The target is an SOS response-associated peptidase family protein from Sphingobium.

Target sequence: MAEIEMIEAVWGSNPRFADGVRYEFIRSEGRQFPGHRCLVAASEFHIRNGEKKFRAFREDGNFFYLAAIWEPAMGEWPVSYRIITLDANPDVIRYQARHGAIIERRDAQKWLDFAVPEAELLVTPPADIFTVEEILTKPVQTSLAF

Starting binder sequence: MDDFFEIVGVYFEKNGKPVRFNPDSEKTYPKDLDELVKLLEENGYKLSDKEPEYKWAIIFTTKEDAEKIRKQ

Here is the predicted structure of the unmutated complex.
């Protein structure tokens, strides 16, 4: 019987780091994750390309798991997580170079338990897992003809 | 790429307590959105349209790590 726990955490490390380094993400390349592993469920993610914004999601509307690491609470900043990133797959690459590492459901326990080498799990997924659509800055009010 | 993605659609009311999840082997991890929502509702969470101030999410981790976190 698998034992997973649900913990509430905030996305991003303590903002007291004022050096301009992003704290919501951590690149997988050249790095190992020997502890503090977690998973985040998401229904979509947003992409900024120039002045346009896009959303990436599964066509069937289901969620997906993202590989992440957690960091302990520090001062008044709560426990937090950072998304592990890698090179974008073919669905996303033309909009931006990277996205979060996807963990398939069958691999979730392997990731959390350190059961296989990271390189087997932190891989750019194949094409046709995301649909990407532009997000309009204003709602379309019936072709604005009304 | 500070804004290259945001997690959307899995915002839940904070009810203050993580709960242990012990599914049978066939449902260790939810397979689709309906199962995820049912799991969270059974554990006292409610689906919400409101984005929390700190972009709170529920993360899944091991029993050992959860115990470390809860002792904070």
């Amino acid at each position: 019987m698998a034992e997973i726990e649900m913990i509430e955490a905030v996305w991003g490390s303590n903002p007291r780091f004022a050096d301009g380094v992003r704290y919501e993400f951590i690149r997988s390349e050249g790095r190992q994750f020997p502890g503090h592993r977690c998973l985040v469920a998401a229904s979509e993610f947003h992409i900024r390309n120039g002045e346009k914004k896009f959303r990436a999601f599964r066509e069937d509307g289901n969620f997906f798991y993202l590989a992440a690491i957690w960091e302990p609470a520090m001062g008044e900043w709560p426990v937090s997580y950072r998304i592990i990133t890698l090179d974008a797959n073919p669905d996303v690459i033309r909009y931006q170079a990277r996205h979060g590492a996807i963990i398939e459901r069958r691999d979730a326990q392997k990731w959390l338990d350190f059961a296989v080498p990271e390189a087997e799990l932190l891989v750019t997924p194949p094409a046709d897992i995301f649909t990407v659509e532009e997000i309009l800055t204003k709602p379309v009010q019936t072709s604005l003809a009304f | 790429m500070d804004d290259f993605f945001e997690i959307v659609g899995v915002y839940f009311e904070k009810n203050g307590k993580p709960v242990r999840f012990n599914p049978d082997s066939e449902k260790t991890y939810p397979k689709d959105l309906d199962e995820l929502v049912k799991l969270l509702e059974e554990n006292g969470y409610k689906l919400s349209d409101k984005e929390p101030e700190y972009k709170w999410a529920i993360i899944f981790t091991t029993k050992e790590d959860a115990e470390k976190i809860r002792k904070q």

None of these binders has been made or tested, so every structure and every effect on binding is a prediction.

We begin with lysine in place of the binder's Arg20, a strand residue that packs against the target's Glu5 and forms a salt bridge with it. Carrying this mutation, the binder is essentially unchanged in predicted binding, and the starting design remains our template, the best design so far. Lysine keeps the packing but loses the salt bridge, which suggests that this ion pair contributes little.

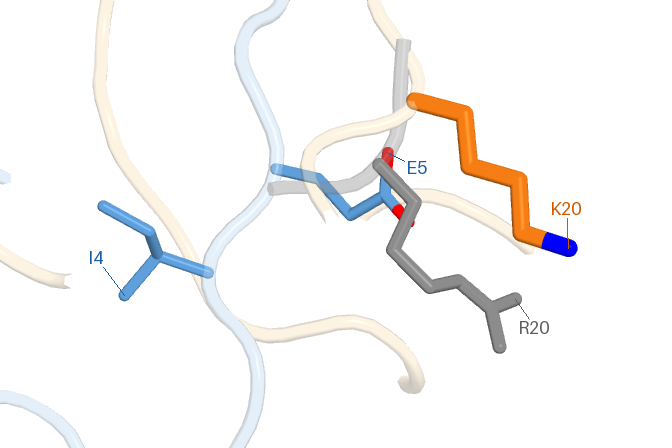
Lysine in place of Arg20 near the target's Ile4 and Glu5, with the old side chain gray, the new one orange and target residues blue. The close-ups each come from a single predicted structure, whose polar contacts are dashed; the text follows the consensus of the predictions, so the two can differ.

Round two pairs the same lysine with isoleucine in place of Val10, a strand residue that only grazes the target's Ser43. Set against the template, the variant's predicted binding is equivalent, and neither mutation is kept. Neither new side chain holds a steady contact with the target, so even the packing on Glu5 appears dispensable.

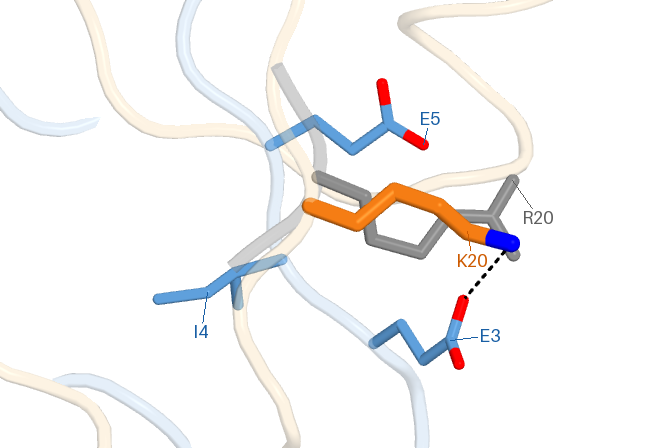
Lysine in place of Arg20, with the target's Glu3, Ile4 and Glu5.

Next comes proline in place of Leu40, which sits in the binder's first helix and rests on the target's Met6. The prediction reads as probably no real difference in affinity, so leucine stays. Proline loses the Met6 contact, while the binder's Asp3 gains salt bridges to the target's Arg27 and Arg98. Proline usually disrupts a helix, and gains elsewhere may be masking a cost.

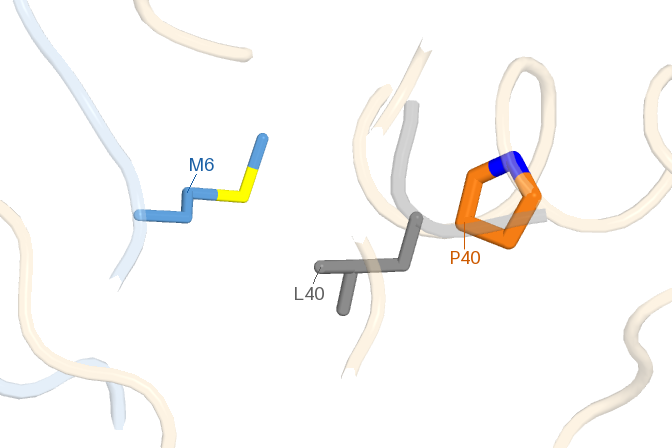
Proline in place of Leu40, with the target's Met6.

Round four puts asparagine in place of Asp3, a residue of the binder's N-terminal loop with no steady target contact in the template. The variant's modelled binding parallels the template's, and the mutation is dropped. Asparagine merely brushes the target's Arg48, so the charge at this position seems to matter little.

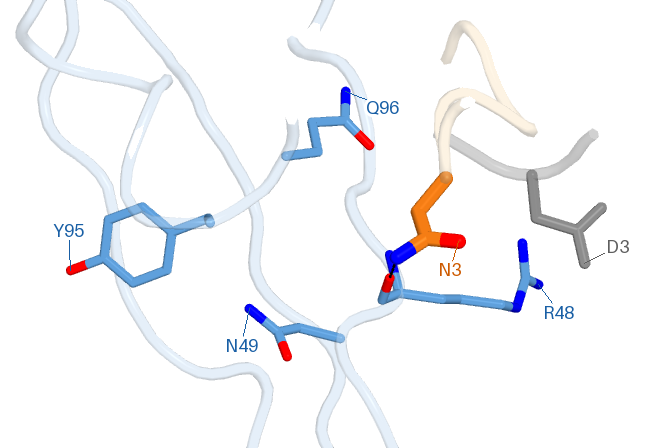
Asparagine in place of Asp3 near the target's Arg48, Asn49, Tyr95 and Gln96, with the old binder laid onto the new pose.

Round five brings serine in place of Asp2 and lysine in place of Glu42. Asp2, in the same loop, skims the target's Phe25, and Glu42, in the first helix, has no steady partner on the target. With both mutations, the binder is improved in predicted binding and becomes the template. Neither new residue makes a steady target contact, but the binder's Pro23 now packs on the target's Met6, and its Glu26 gains packing and a backbone hydrogen bond with the target's Ile4. The benefit looks indirect, and we cannot assign it to either mutation.

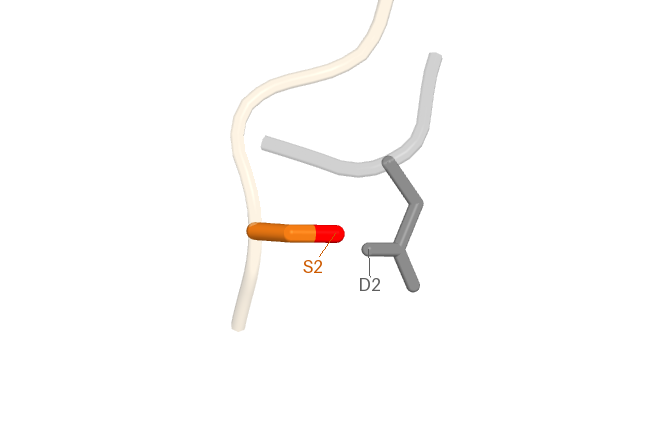
Serine in place of Asp2, with the old binder laid onto the new pose and no target residue close enough to draw.

Now consider arginine in place of Asp65, which lies in the binder's second helix, hydrogen-bonding to the target's Trp70 and packing against it. Compared with the template, its computed binding is far better, and the arginine is carried forward. Yet arginine makes only glancing contact with the target's Gly35 and Trp70. The pose shifts, bringing the binder's Lys14 and Asn15 to the target's Glu8 and its Phe5 onto the target's Gly100. The gain may come from this repositioning, since the arginine's own contacts do not explain it.

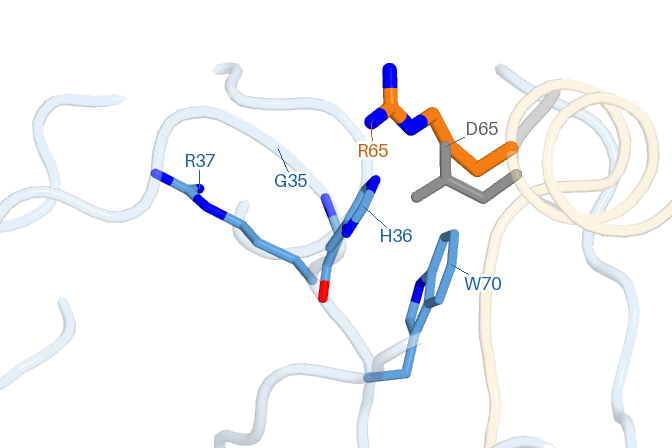
Arginine in place of Asp65, with the target's Gly35, His36, Arg37 and Trp70.

Round seven tries aspartate in place of Tyr29. This loop residue packs on the target's Ile4, Ala108, Gln109 and Leu112, and makes hydrogen bonds with Arg105 and Gln109. The model points to a probable large loss in affinity, and the template stands. Aspartate forms a salt bridge with Arg105 but gives up all the packing, and the binder's Lys14, Asn15 and Gly16 lose their contacts with the target's Glu8. One exposed ion pair is likely a poor trade for an aromatic ring covering a largely nonpolar patch.

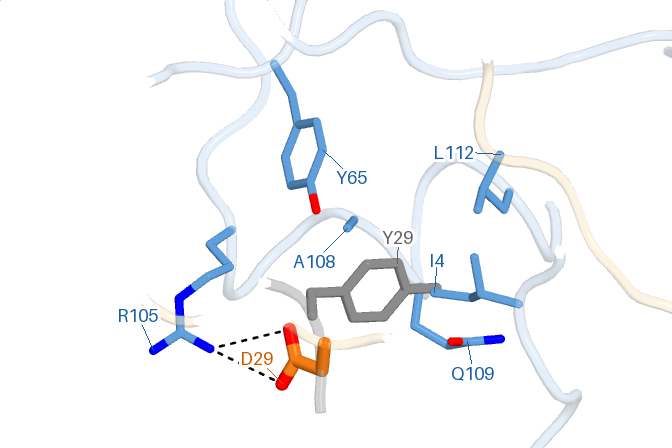
Aspartate in place of Tyr29, with the target's Ile4, Tyr65, Arg105, Ala108, Gln109 and Leu112.

In round eight we have isoleucine in place of Pro23, a loop residue that now lies against the target's Met1, Ile4 and Gln109. This variant outperforms the template in predicted binding and replaces it. The pose shifts again, and isoleucine settles on a different patch, the target's Ala41, Ala42, Ser43 and Phe63. The binder's Lys17 also gains a salt bridge to the target's Glu8. A branched hydrocarbon suits this mostly nonpolar surface, and removing proline's ring may free the loop to reach it.

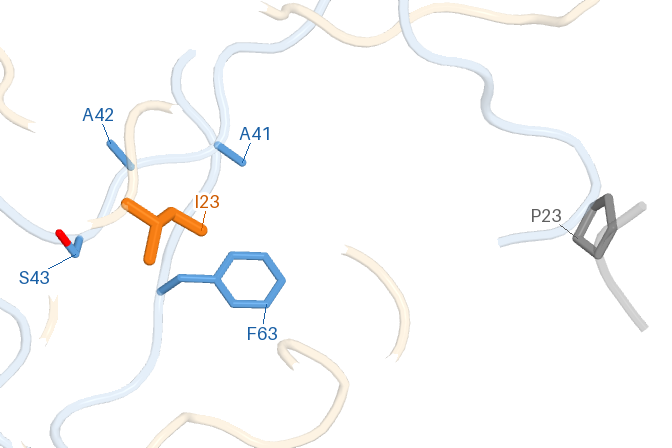
Isoleucine in place of Pro23 by the target's Ala41, Ala42, Ser43 and Phe63, with the old binder laid onto the new pose.

Round nine combines isoleucine in place of Phe5 with arginine in place of Leu33. Phe5, in the N-terminal loop, nestles among the target's Phe25, Phe45, Ile83, His99 and Gly100, while Leu33, in the first helix, hardly reaches the target's Phe63. Carrying the pair, the binder is severely impaired in modelled binding, and both are discarded. Isoleucine leaves the pocket and packs only on the target's His46, while arginine stays as peripheral as leucine was. The vacated aromatic pocket is the likelier cause, though this round does not separate the two mutations.

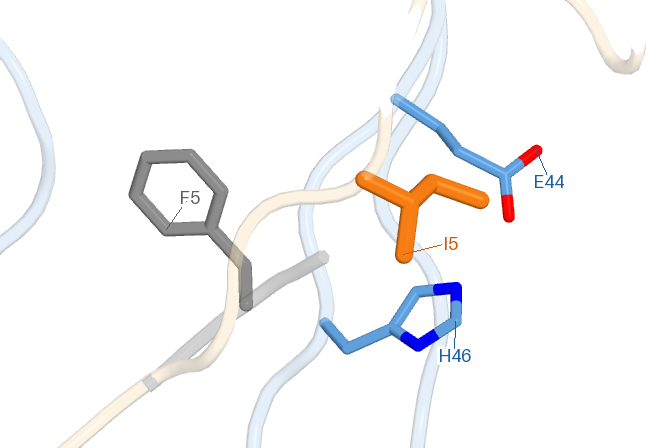
Isoleucine in place of Phe5 near the target's Glu44 and His46, with the old binder laid onto the new pose.

We turn to isoleucine in place of Leu39 and tryptophan in place of Leu40, neighbours in the first helix that both pack on the target's Met6. Judged against the template, predicted binding is far worse, and the leucines remain. No reliable pose emerges, so there are no new contacts to interpret. A bulky indole might crowd the site, or a beta-branched residue might unsettle the helix, but both ideas are conjecture.

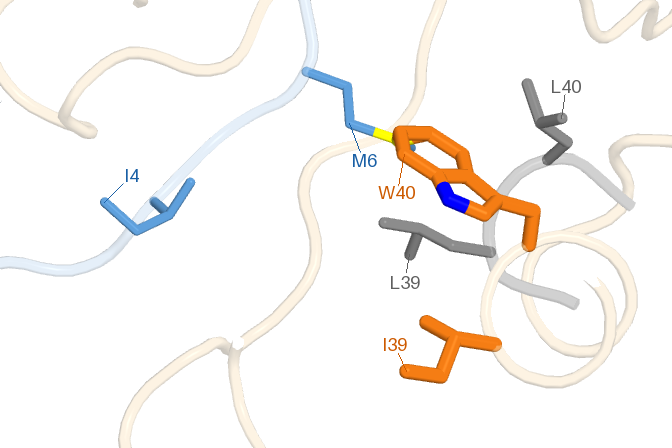
Tryptophan in place of Leu40 and isoleucine in place of Leu39, with the target's Ile4 and Met6.

Round eleven makes a single mutation, tyrosine in place of Phe5, adding a hydroxyl to the ring held by the target's Phe25, Phe45, Ile83, His99 and Gly100. The forecast is probably a large loss in affinity, so phenylalanine is retained. Tyrosine still meets Phe25, Phe45 and His99 and adds the target's Leu66, but loses Ile83 and Gly100. The binder's Phe4 also slips off Phe25. The pocket seems to fit phenylalanine closely, with little tolerance for a longer ring bearing a polar tip.

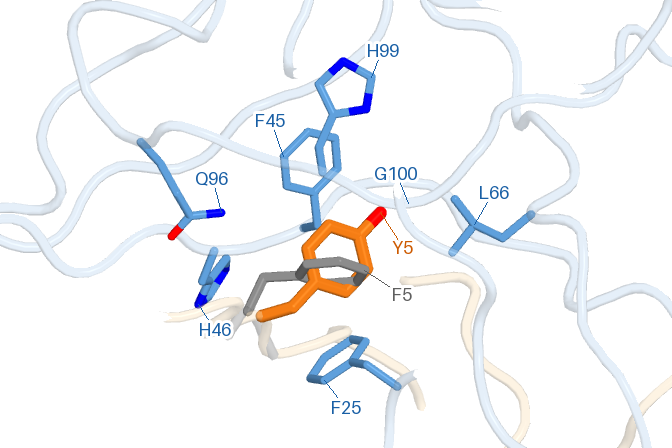
Tyrosine in place of Phe5, with target residues including Phe25, Phe45, Leu66, His99 and Gly100.

Round twelve introduces lysine in place of Pro18, a strand residue without steady target contact, and glutamine in place of Ile23, which covers the target's Ala41, Ala42, Ser43 and Phe63. In predicted binding the variant falls far short of the template and is set aside. The pose shifts, and lysine packs on the target's Glu5. Glutamine abandons the isoleucine's patch for the target's Ala2, Ile4 and Gln109, roughly where proline once lay. This fits a preference for a branched nonpolar residue at position 23, although the lysine may share the blame.

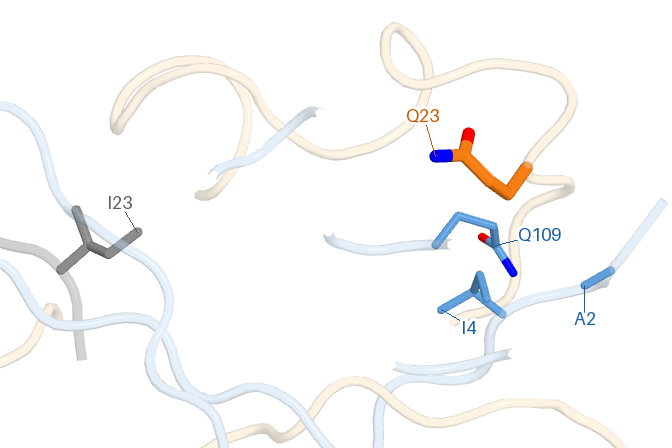
Glutamine in place of Ile23 by the target's Ala2, Ile4 and Gln109, with the old binder laid onto the new pose.

Next we take serine in place of Val8 and aspartate in place of Arg65, restoring the original residue there. Val8, in the N-terminal loop, packs on the target's Glu44 and His46, and Arg65 now just brushes the target's Phe114. Carrying these mutations, the binder is improved in computed binding, and it becomes the template. Serine keeps both of valine's partners and may suit their polar character better, while aspartate recovers its hydrogen bond and packing with the target's Trp70. Neither can be credited alone. Notice that position 65 has now changed in both directions in variants that improved, so its best residue may depend on the pose and the surrounding sequence.

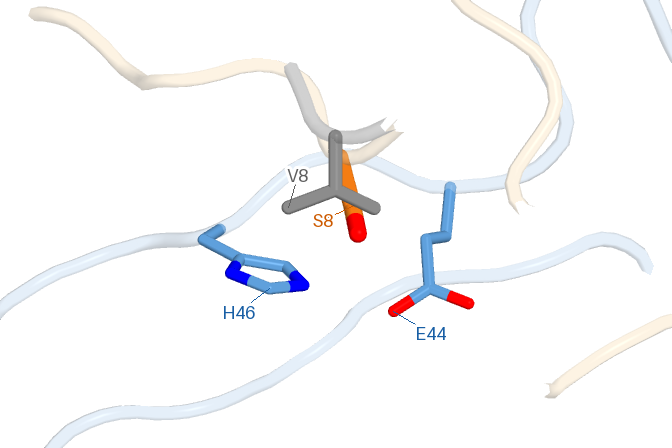
Serine in place of Val8, with the target's Glu44 and His46.

Round fourteen joins tyrosine in place of Phe5, the occupant of the aromatic pocket, with glycine in place of Lys55. This loop lysine packs on the target's Trp11, shares a backbone hydrogen bond with it, and forms a salt bridge with the target's Glu24. Measured against the template within the model, predicted binding is worse, and neither mutation is adopted. Tyrosine hydrogen-bonds to the backbone of the target's Gly100 but packs only on Phe25 and Phe45. Glycine keeps just faint contact with the target's Ala9, Val10 and Trp11. Both sites lose packing, and either could account for the decline.

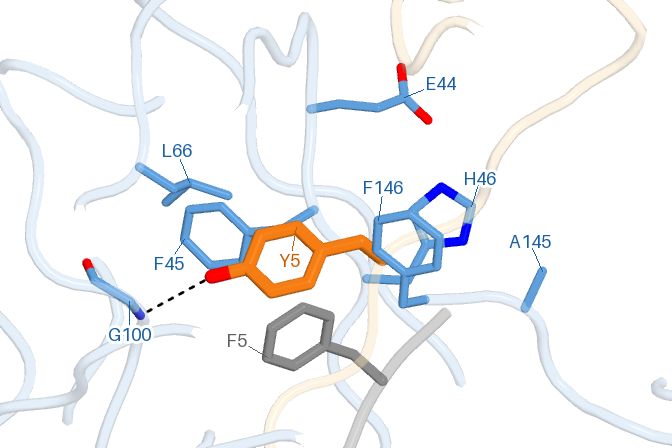
Tyrosine in place of Phe5 near target residues including Phe45, His46, Leu66 and Gly100, with the old binder laid onto the new pose.

In round fifteen, tyrosine in place of the pocket residue Phe5 comes with alanine in place of Leu40, which rests on the target's Met6. The prediction is probably a steep loss in affinity, and the template is kept. The pose shifts, and alanine no longer reaches Met6. Tyrosine packs on the target's Phe25, Phe45 and His99 and bonds to the Gly100 backbone, but again misses Ile83. Because tyrosine was costly alone, and proline at position 40 gave up Met6 without a net penalty, tyrosine is the stronger suspect.

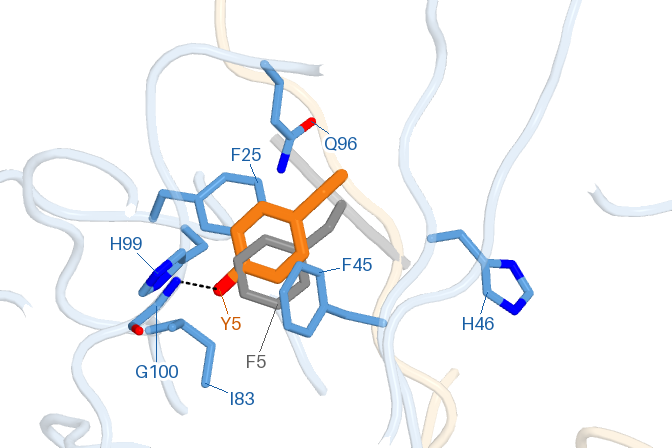
Tyrosine in place of Phe5, with target residues including Phe25, Phe45, Ile83, His99 and Gly100.

Round sixteen places methionine in place of Tyr54 and glycine in place of Lys55. In this loop, Tyr54 packs on the target's Val10 and Trp77 and makes a backbone hydrogen bond with Arg22, while Lys55 engages the target's Trp11 and Glu24. The variant's modelled binding underperforms the template's by a wide margin, so both are rejected. Methionine preserves tyrosine's partners and takes over the backbone bond to Trp11. Glycine makes a backbone hydrogen bond with the target's Tyr81, but the lysine's packing and salt bridge are gone. Those losses and a more flexible loop are plausible causes, though glycine is never tested alone.

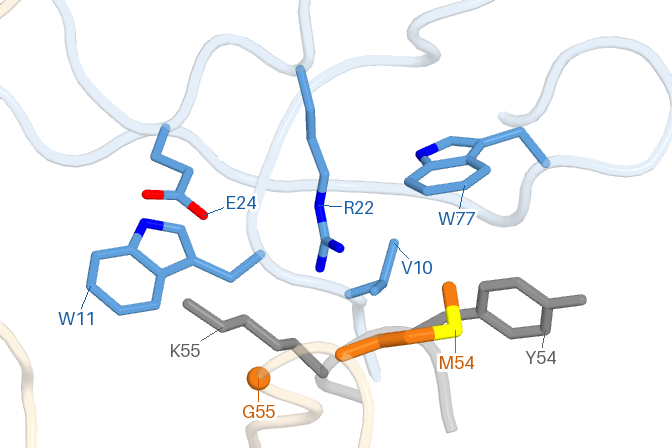
Methionine in place of Tyr54 and glycine in place of Lys55, with the target's Val10, Trp11, Arg22, Glu24 and Trp77.

The best design overall is the one from round thirteen, with a confidently modelled interface and far better predicted binding than the start. It carries serine in place of Asp2, serine in place of Val8, isoleucine in place of Pro23 and lysine in place of Glu42, with position 65 back to aspartate.

Final binder sequence: MSDFFEISGVYFEKNGKPVRFNIDSEKTYPKDLDELVKLLEKNGYKLSDKEPEYKWAIIFTTKEDAEKIRKQ

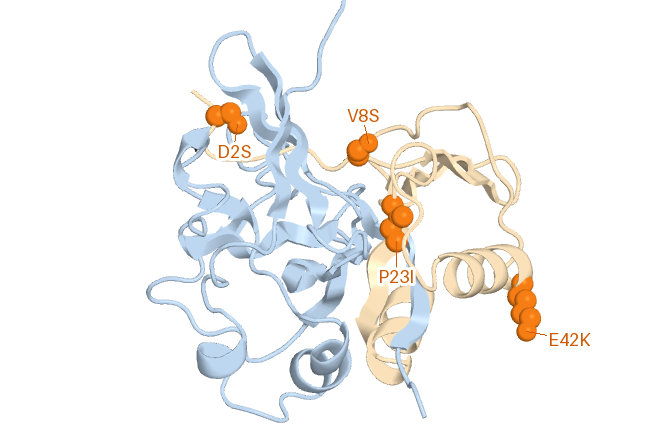
The whole final complex, with the target pale blue, the binder pale orange and the side chains that differ from the start as orange spheres.

What, then, does this target want? The modelled interface is built on the binder's strand from Trp56 to Thr61, which pairs with the backbone of the target's Glu5, Ile7, Ala9 and Leu39 and lays mostly nonpolar side chains over that surface. No round mutates this strand, so its importance is inferred from structure alone.

Around it, the predictions favor phenylalanine at binder position 5, in the pocket lined by the target's Phe25, Phe45 and Ile83, and a branched nonpolar residue at position 23, against the target's Ala41 and Phe63. They also favor keeping the binder's Tyr54 and Lys55 beside the target's Trp77 and Trp11, and Leu39 and Leu40 over its Met6, although the losses there come from paired mutations. Serine at position 8 and aspartate at 65 do well together, and tyrosine at 29 is strongly preferred to aspartate in the pose where it covers the target's Ile4 and Leu112.

The predictions disfavor tyrosine at position 5, and they count against variants with isoleucine there, glutamine at 23, glycine at 55, or isoleucine and tryptophan at 39 and 40. Above all, they warn against giving up well-fitted nonpolar packing for a single hydrogen bond or salt bridge.